# Minibinder replacements against a carboxypeptidase-like regulatory domain

The target is a carboxypeptidase-like regulatory domain-containing protein from Cytophagales.

Target sequence: MKHGFLLIFSLLTLTTYCQTGNIRGHITNSDKESDLKYVTIYLAHGDTLVKNKGAIPDSSGNFIIDDIPLGQYSLRVQQLGFRDFVLDSLTISNATILTLNLNYPPPCDKRLAKNEKPKCIGGHTDNIIPISYGLPFKRTLRKAKRGKVFLAGCIITRCDPRFYCKLHKRQLQYEN

Starting binder sequence: MEKQKVTFAIQAKKDDKPYILFADFYIPKNEPQAIINIRQDIKEALEKNKGFKDVSVKIFEIE

Backbone model:
């Protein structure tokens, strides 16, 4: 009875060490207006953050995420005023360390030249209207009812879309 | 234990109207997981309990 109990207890303790991975990463700051102390990095399943599996880079841009259960994740990088970076289908396997080197923030989409019109899929330029951000004034509401402007929420990044395609019902990824 | 003031900017919608909210937390400097976890807790609370949609929580300021 005593020997069997000790064997069972020892067997239970051995199974816990083989189920986690680790990330060692570096963020290179790719924009002079970005500040690494406001950058957050985290693992997620879809839109749901995995608790305690995130980091903030140090002053040199290095970060660590430890004790990650094996599986598939997305890695997300965020800062107010900049576009999100998403690395989908990140697999944590039996490897002890996964090394990531990232440039953040990502660049904005293409800027238009002064005489260039925004284009949608298929290259068309018709049915493209400006986007208005924030609380609309009465004049802006009348324009929206006439289909002359698309109403959106608050301005959240320097890269917020400026044009909407009514035909394909999508925002176009051009900045001013 | 040394703490820092972290202000979050919260962008959300309710009844198709946009909102910007701010929330302050005092968080120990050696607990970056707390900063990250609080973002999700705010999002879940607003979406589940207050009828907000599309909640985005980001660091506004660290003092």
């Amino acid at each position: 009875m005593k020997h069997g109990f000790l064997l069972i207890f020892s067997l239970l303790t051995l199974t816990t060490y083989c189920q986690t991975g680790n990330i060692r990463g570096h963020i290179t700051n790719s924009d002079k207006e970005s500040d690494l102390k406001y950058v957050t990095i985290y693992l997620a399943h879809g839109d749901t953050l995995v608790k305690n599996k995130g980091a903030i880079p140090d002053s040199s841009g290095n970060f660590i995420i430890d004790d990650i259960p094996l599986g598939q994740y997305s890695l997300r990088v965020q800062q107010l005023g900049f576009r999100d970076f998403v690395l989908d289908s990140l697999t944590i396997s039996n490897a002890t360390i996964l090394t990531l080197n990232l440039n953040y923030p990502p660049p904005c989409d293409k800027r238009l030249a002064k005489n260039e019109k925004p284009k949608c899929i298929g290259g068309h330029t018709d049915n493209i209207i400006p986007i208005s951000y924030g609380l609309p004034f009465k004049r802006t509401l009348r324009k929206a009812k006439r289909g002359k402007v698309f109403l959106a929420g608050c301005i959240i990044t320097r890269c917020d879309p400026r044009f909407y395609c009514k035909l394909h019902k999508r925002q176009l990824q051009y900045e001013n | 234990m040394e703490k820092q003031k972290v202000t979050f900017a919260i962008q959300a919608k309710k009844d198709d109207k946009p909102y910007i909210l701010f929330a302050d937390f005092y968080i120990p400097k050696n607990e970056p997981q707390a900063i990250i976890n609080i973002r999700q807790d705010i999002k879940e609370a607003l979406e589940k309990n207050k009828g907000f949609k599309d909640v985005s929580v980001k660091i506004f300021e660290i003092e």

All structures and binding changes here are computational predictions, not measurements.

## Ser56 to Lys, Lys58 to Phe

In the binder's third strand, Ser56 has no steady contact, while Lys58 touches target Leu80 and forms a salt bridge with Asp84. The calculation sees essentially no change, so the starting sequence remains the working design. Lys56 makes no steady contact either, and Phe58 lies against target Gln78, Gln79 and Leu80, perhaps making up for the lost bridge with a broader surface.

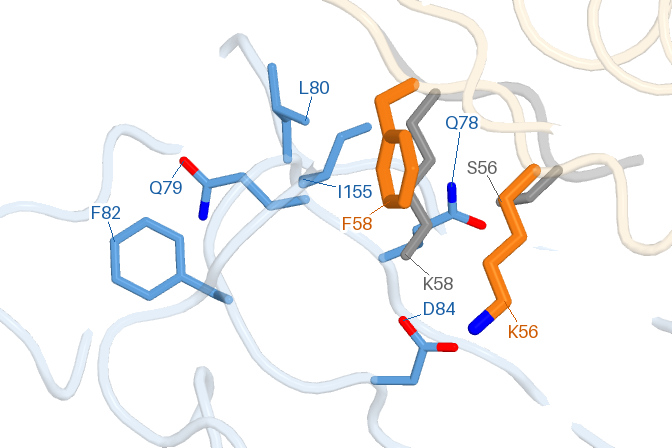
Lys58 to Phe and Ser56 to Lys near target Leu80 and Asp84, with old side chains gray, new ones orange and target residues blue. The close-ups each come from a single predicted structure, whose polar contacts are dashed; the discussion ignores those that don't recur across predictions.

## Ile20 to Val, Gln40 to Arg, Phe60 to Ile

Binder Ile20 (second strand), Gln40 (helix) and Phe60 (third strand) touch target Cys154, Leu49 and Leu80, respectively. This design ranks far worse and is dropped. It has no reliable placement on the target, so contacts cannot explain the result. Shrinking two hydrophobic side chains may contribute, as may putting a positive charge near target Lys51.

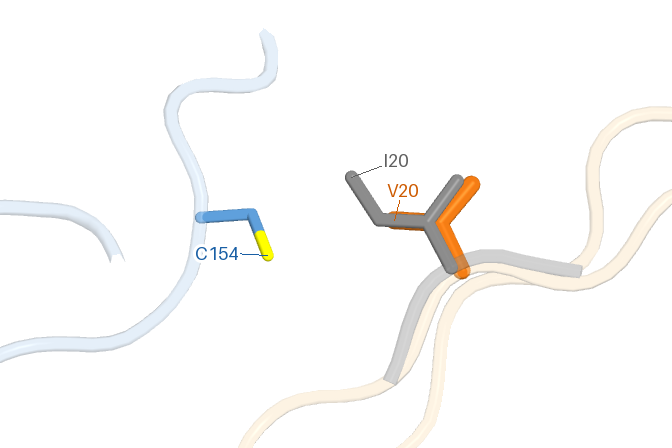
Ile20 to Val beside target Cys154, overlaid on the earlier pose.

## Ile36 to Glu, Ile62 to Arg

The binder's helical Ile36 nestles among target Thr40, Tyr42, Leu49, Gly54 and Ala55, and its Ile62 meets target Tyr38. The result is a large predicted loss, and neither replacement stays. The binding arrangement becomes uncertain. Burying glutamate in a mostly nonpolar patch is probably costly, though Arg62 may share the blame.

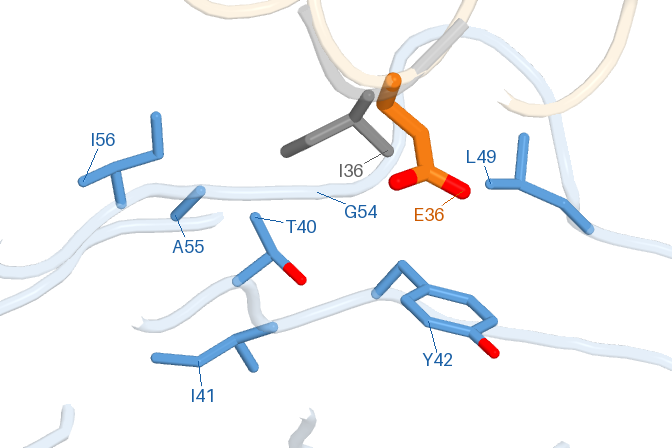
Ile36 to Glu among target Thr40, Tyr42 and Ala55, overlaid on the earlier pose.

## Ala9 to Val, Pro32 to Ile, Lys58 to Asn

Binder Ala9, in the first strand, shares target Leu80 with Lys58, while the helix's Pro32 rests on target Ile56. The design ranks about level, leaving the working design unchanged. Val9 and Asn58 still touch Leu80 and Ile32 adds target Ala55, but the binder's Ile36 loses Ala55 and its Phe60 loses Leu80. Again the Asp84 salt bridge seems dispensable.

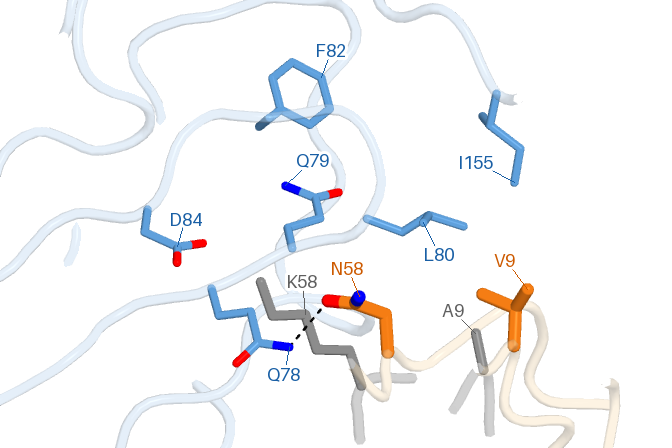
Lys58 to Asn and Ala9 to Val around target Leu80 and Asp84.

## Pro18 to Leu, Gln33 to His, Asn37 to His

Binder Pro18 grazes target Leu135, Gly153 and Cys154. On the binder's helix, Gln33 hydrogen-bonds to the backbone of target Lys53 and Gly54, and Asn37 to the backbone and side chain of Asn52. The calculation disfavors this design, which is set aside. Its placement is unreliable, but histidine rings may be unable to reproduce the amides' hydrogen bonds to this loop.

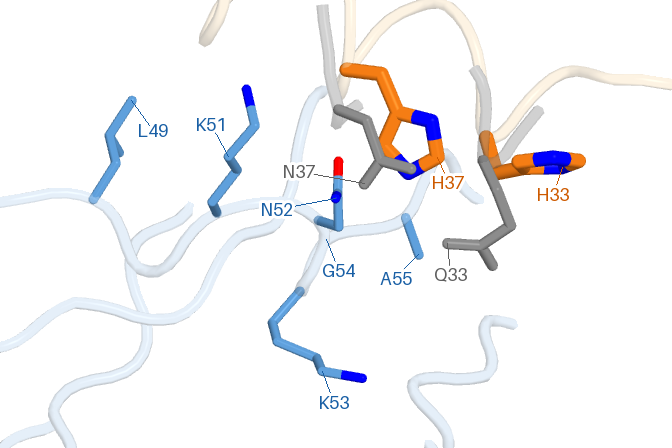
Gln33 to His and Asn37 to His beside target Asn52, Lys53 and Gly54.

## Gln11 to Met, Lys58 to Glu

Gln11, in the binder's first strand, hydrogen-bonds to the backbone of target Ile155, and Lys58 pairs with target Asp84. The design is inferior by the score and is not kept. No dependable complex emerges. Since Phe and Asn are tolerated at position 58, repulsion between Glu58 and Asp84 is a likelier problem than simply losing the bridge, although Met11 also gives up a hydrogen bond.

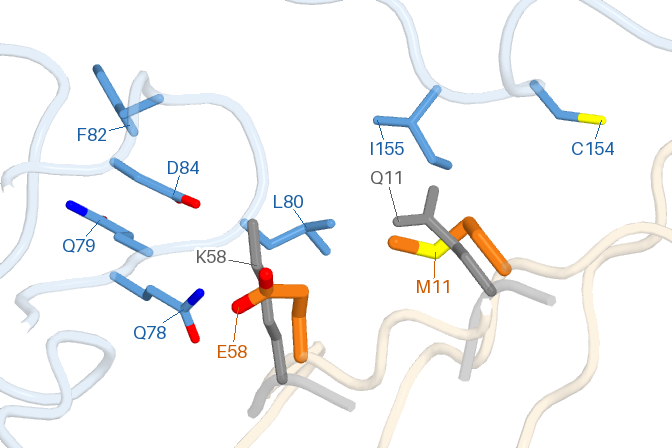
Lys58 to Glu and Gln11 to Met, with target Asp84 and Ile155.

## Gln11 to Ile, Gln33 to Thr, Asn37 to Trp

All these binder amides hydrogen-bond to target backbone: Gln11 at Ile155, Gln33 at Lys53 and Gly54, and Asn37 at Asn52. The design is strongly disfavored and discarded. With no trustworthy structure, the cause is open, though bulky tryptophan seems a poor substitute for asparagine against the Asn52 loop.

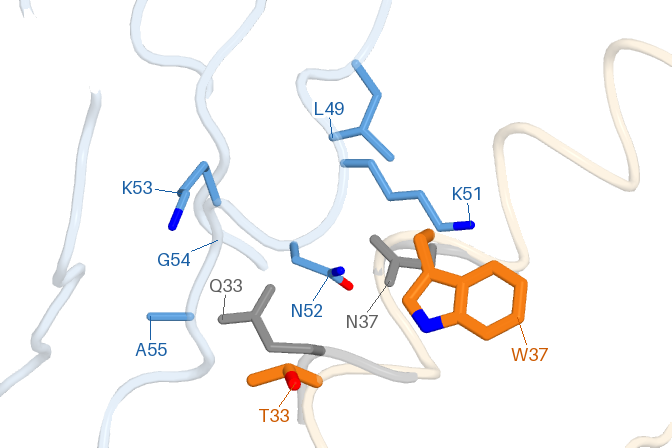
Asn37 to Trp and Gln33 to Thr near target Lys51, Asn52 and Gly54.

## Gln11 to Pro, Pro18 to Val, Ile59 to Val

Binder Gln11 bonds to target Ile155, Pro18 brushes the Cys154 region, and Ile59 contacts target Tyr38 and Thr40. This combination ranks far worse and goes no further. The model cannot place it with confidence. Proline lacks a backbone amide hydrogen and could disrupt the binder's first strand, while valine offers Tyr38 less surface.

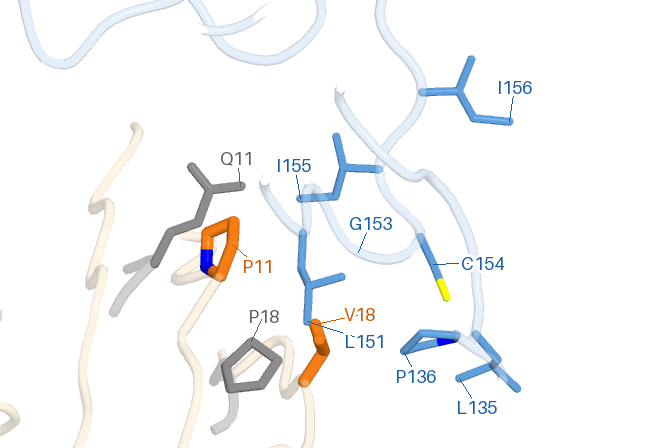
Pro18 to Val and Gln11 to Pro near target Cys154 and Ile155.

## Gln11 to Met, Glu61 to Tyr

Binder Gln11 has its hydrogen bond to target Ile155, and Glu61 only skims target Tyr38. The calculation finds a near tie, so the working design stands. Met11 now touches target Leu80, while Tyr61 remains marginal. Methionine's tolerance here points toward Glu58 as the cause of the earlier predicted loss.

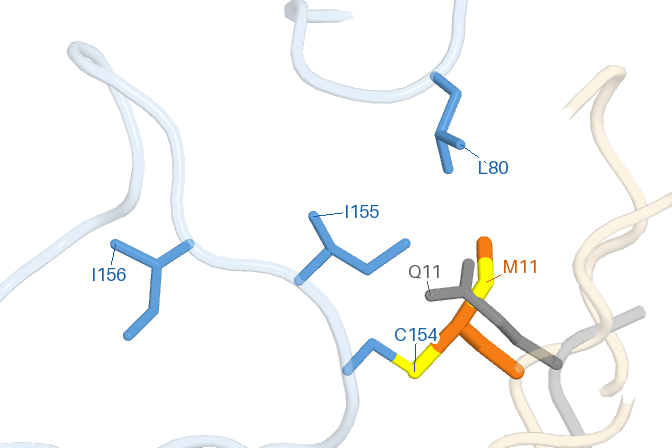
Gln11 to Met, with target Leu80 and Ile155.

## Ile20 to Asp, Ile27 to Ser, Lys58 to Phe

Binder Ile20 touches target Cys154, Ile27 has no steady partner, and Lys58 meets target Leu80 and Asp84. This is a predicted gain and becomes the working design.

Asp20 lies along target Gly153, Cys154 and Ile155 and hydrogen-bonds to the Cys154 backbone. Phe58 again covers Gln78 through Leu80, and Ser27 stays out of the interface. The binder's Pro18 and Phe22 also gain target Leu151 and Ile155, respectively. Because Phe58 earlier came with no net change, Asp20 is a plausible contributor, giving exposed loop backbone a polar partner, but its effect is not isolated.

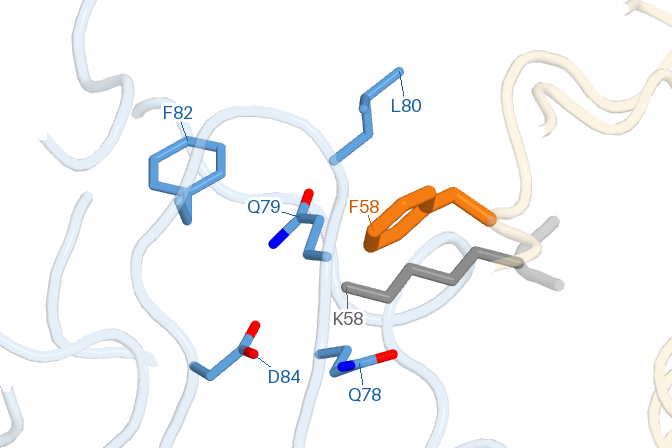
Lys58 to Phe beside target Gln78, Gln79 and Leu80.

## Lys17 to Ile, Pro32 to Lys

Binder Lys17 has no steady contact, and Pro32 sits against target Ile56. The design ranks worse, so both are retained as they were. Ile17 scarcely reaches target Leu141, while Lys32 keeps the Ile56 contact and adds a hydrogen bond to its backbone. However, binder Asp20 loses its packing with Gly153 and Cys154, and Phe22 leaves Ile155. That loosening may outweigh the new bond.

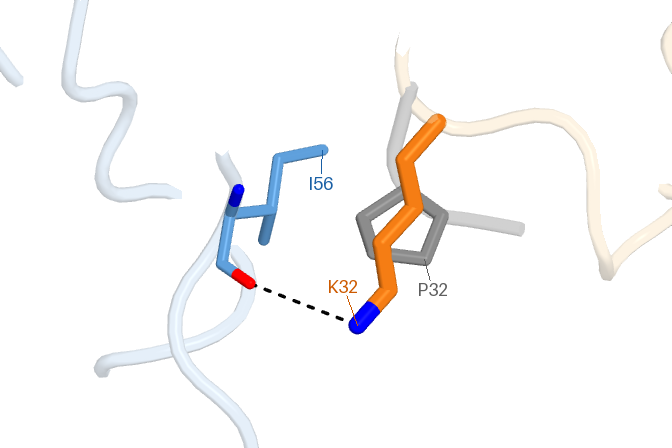
Pro32 to Lys beside target Ile56.

## Phe58 to Met, Phe60 to Leu, Ile62 to Val

Along the binder's third strand, Phe58 covers target Gln78 through Leu80, Phe60 touches Leu80, and Ile62 touches Tyr38. The design is inferior by the score and is left behind. Met58 and Leu60 keep Leu80 and Val62 keeps Tyr38, but position 58 no longer reaches the glutamines. Smaller side chains together probably cover this surface less well, though no single one can be blamed.

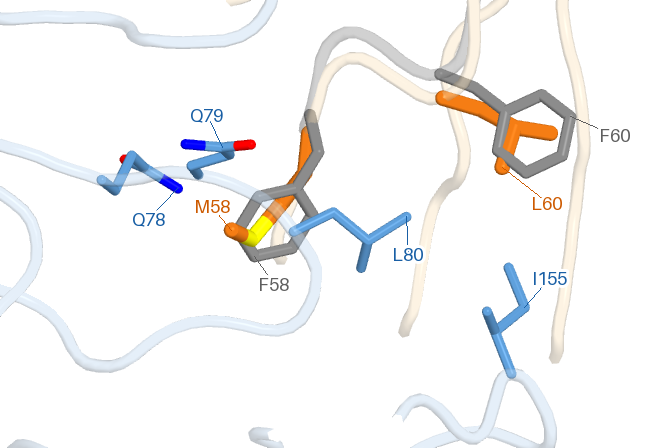
Phe58 to Met and Phe60 to Leu around target Leu80.

## Lys13 to Met, Ile36 to Arg, Arg39 to Tyr

In the working design, Lys13 touches target Leu151, Ile36 fits among target Thr40, Asn52, Gly54, Ala55 and Ile56, and Arg39 leans on target Tyr42. A large predicted loss rules these replacements out. The complex is too uncertain to interpret. Still, both charges tried at position 36 accompany steep drops, suggesting that this site needs a nonpolar side chain.

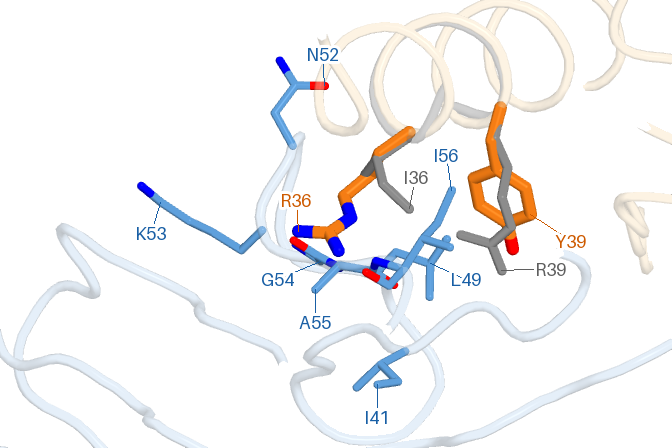
Ile36 to Arg and Arg39 to Tyr near target Gly54, Ala55 and Ile56, overlaid on the earlier pose.

## Gln33 to Leu, Arg39 to Lys, Glu61 to Ser

Binder Gln33 now hydrogen-bonds to the backbone of target Asn52, Arg39 contacts Tyr42, and Glu61 hydrogen-bonds to Tyr38. The design ranks far better and takes over as the working design.

Leu33 rests against target Asn52 and Gly54. Lys39 touches target Thr40 and hydrogen-bonds to Gln78, while Ser61 hardly meets Tyr38. Binder Asn37 regains its hydrogen bonds to Asn52, and Asp54 picks up target Phe150. Leucine may seat the helix so that Asn37 can satisfy the loop, though the credit cannot be divided. Gln33 is evidently replaceable, which casts more suspicion on the earlier changes to Asn37.

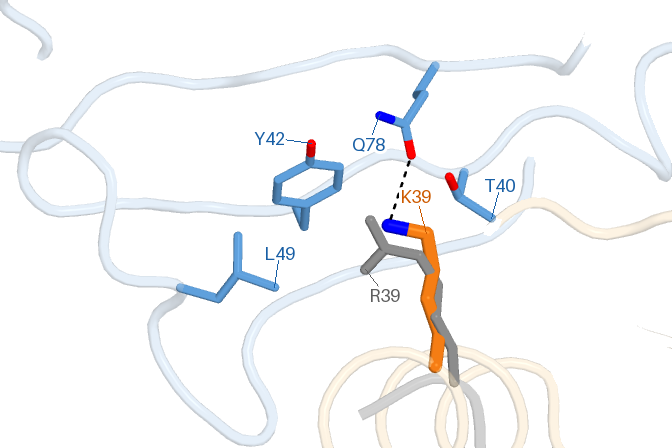
Arg39 to Lys among target Thr40, Tyr42 and Gln78.

## Gln40 to Leu, Glu63 to Gln

Binder Gln40 touches target Leu49 and Lys51 and hydrogen-bonds to the Leu49 backbone; terminal Glu63 has no steady contact. The design is superior by the score, and both replacements carry forward. Leu40 gives up the hydrogen bond but contacts target Tyr42, Leu49 and Lys51, and binder Lys39 also reaches Tyr42. With Gln63 still away from the interface, fuller hydrophobic packing at position 40 is the likelier explanation.

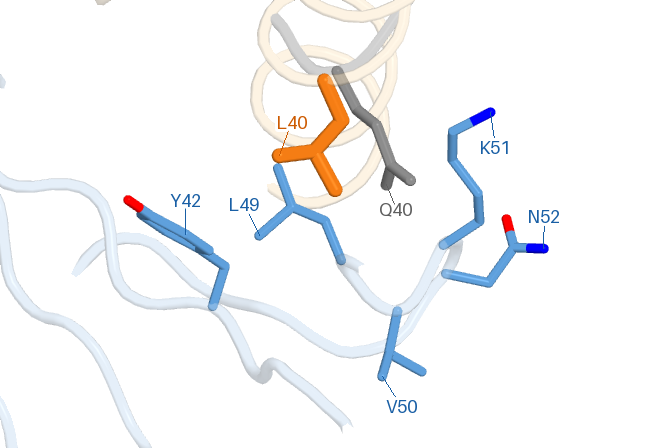
Gln40 to Leu beside target Tyr42, Leu49 and Lys51.

## Ala9 to Glu, Ile35 to Ser, Ile62 to Phe

Binder Ala9 lightly touches target Leu80 and Ile155, Ile35 meets Ile56, and Ile62 meets Tyr38. The calculation strongly disfavors this design, and the working design stays. The binder adopts a different pose: Glu9 has no steady partner, Ser35 forms a backbone-to-backbone hydrogen bond with target Asn101, and Phe62 contacts target Phe85. Losing hydrophobic support at position 35 or adding charge near Leu80 may destabilize the earlier arrangement.

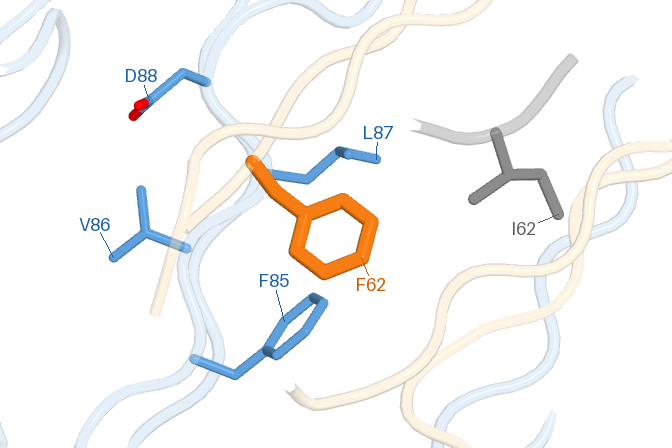
Ile62 to Phe near target Phe85, with the old binder overlaid on the new pose.

## What this target wants from a binder

The best design carries Asp20, Ser27, Leu33, Lys39, Leu40, Phe58, Ser61 and Gln63. It ranks far better than the start, with a confidently predicted interface.

Final binder sequence: MEKQKVTFAIQAKKDDKPYDLFADFYSPKNEPLAIINIKLDIKEALEKNKGFKDVSVFIFSIQ

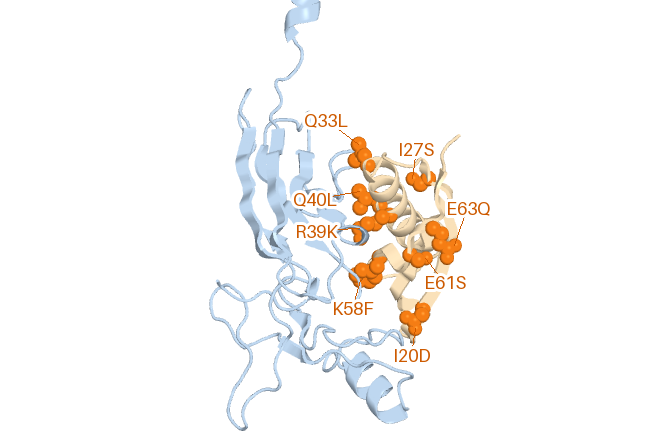
The final complex, with the target pale blue, the binder pale orange and side chains that differ from the start as orange spheres.

The predictions favor a binder helix with a nonpolar face: Pro32 and Ile35 against target Ile56, Leu33 against Asn52 and Gly54, Ile36 against Thr40 and Gly54 through Ile56, and Leu40 against Tyr42 and Leu49. Polar binder residues flank it, with Asn37 bonding to target Asn52, Lys39 to Gln78, and Asp41 and Glu44 pairing with Lys51.

On the binder's sheet, they favor aromatic Phe58 and Phe60 over target Leu80, and Ile59 and Ile62 against Tyr38. Binder Asp20 supplies a small polar partner for the target's Cys154 backbone, while Lys13, Pro18 and Phe22 cover the region around Leu151 and Ile155.

The calculations argue against charge at binder position 36, an acid at 58, rings at 37, proline in the first strand, and trimming several hydrophobic contacts at once. Each of these preferences is inferred from replacements made in combination.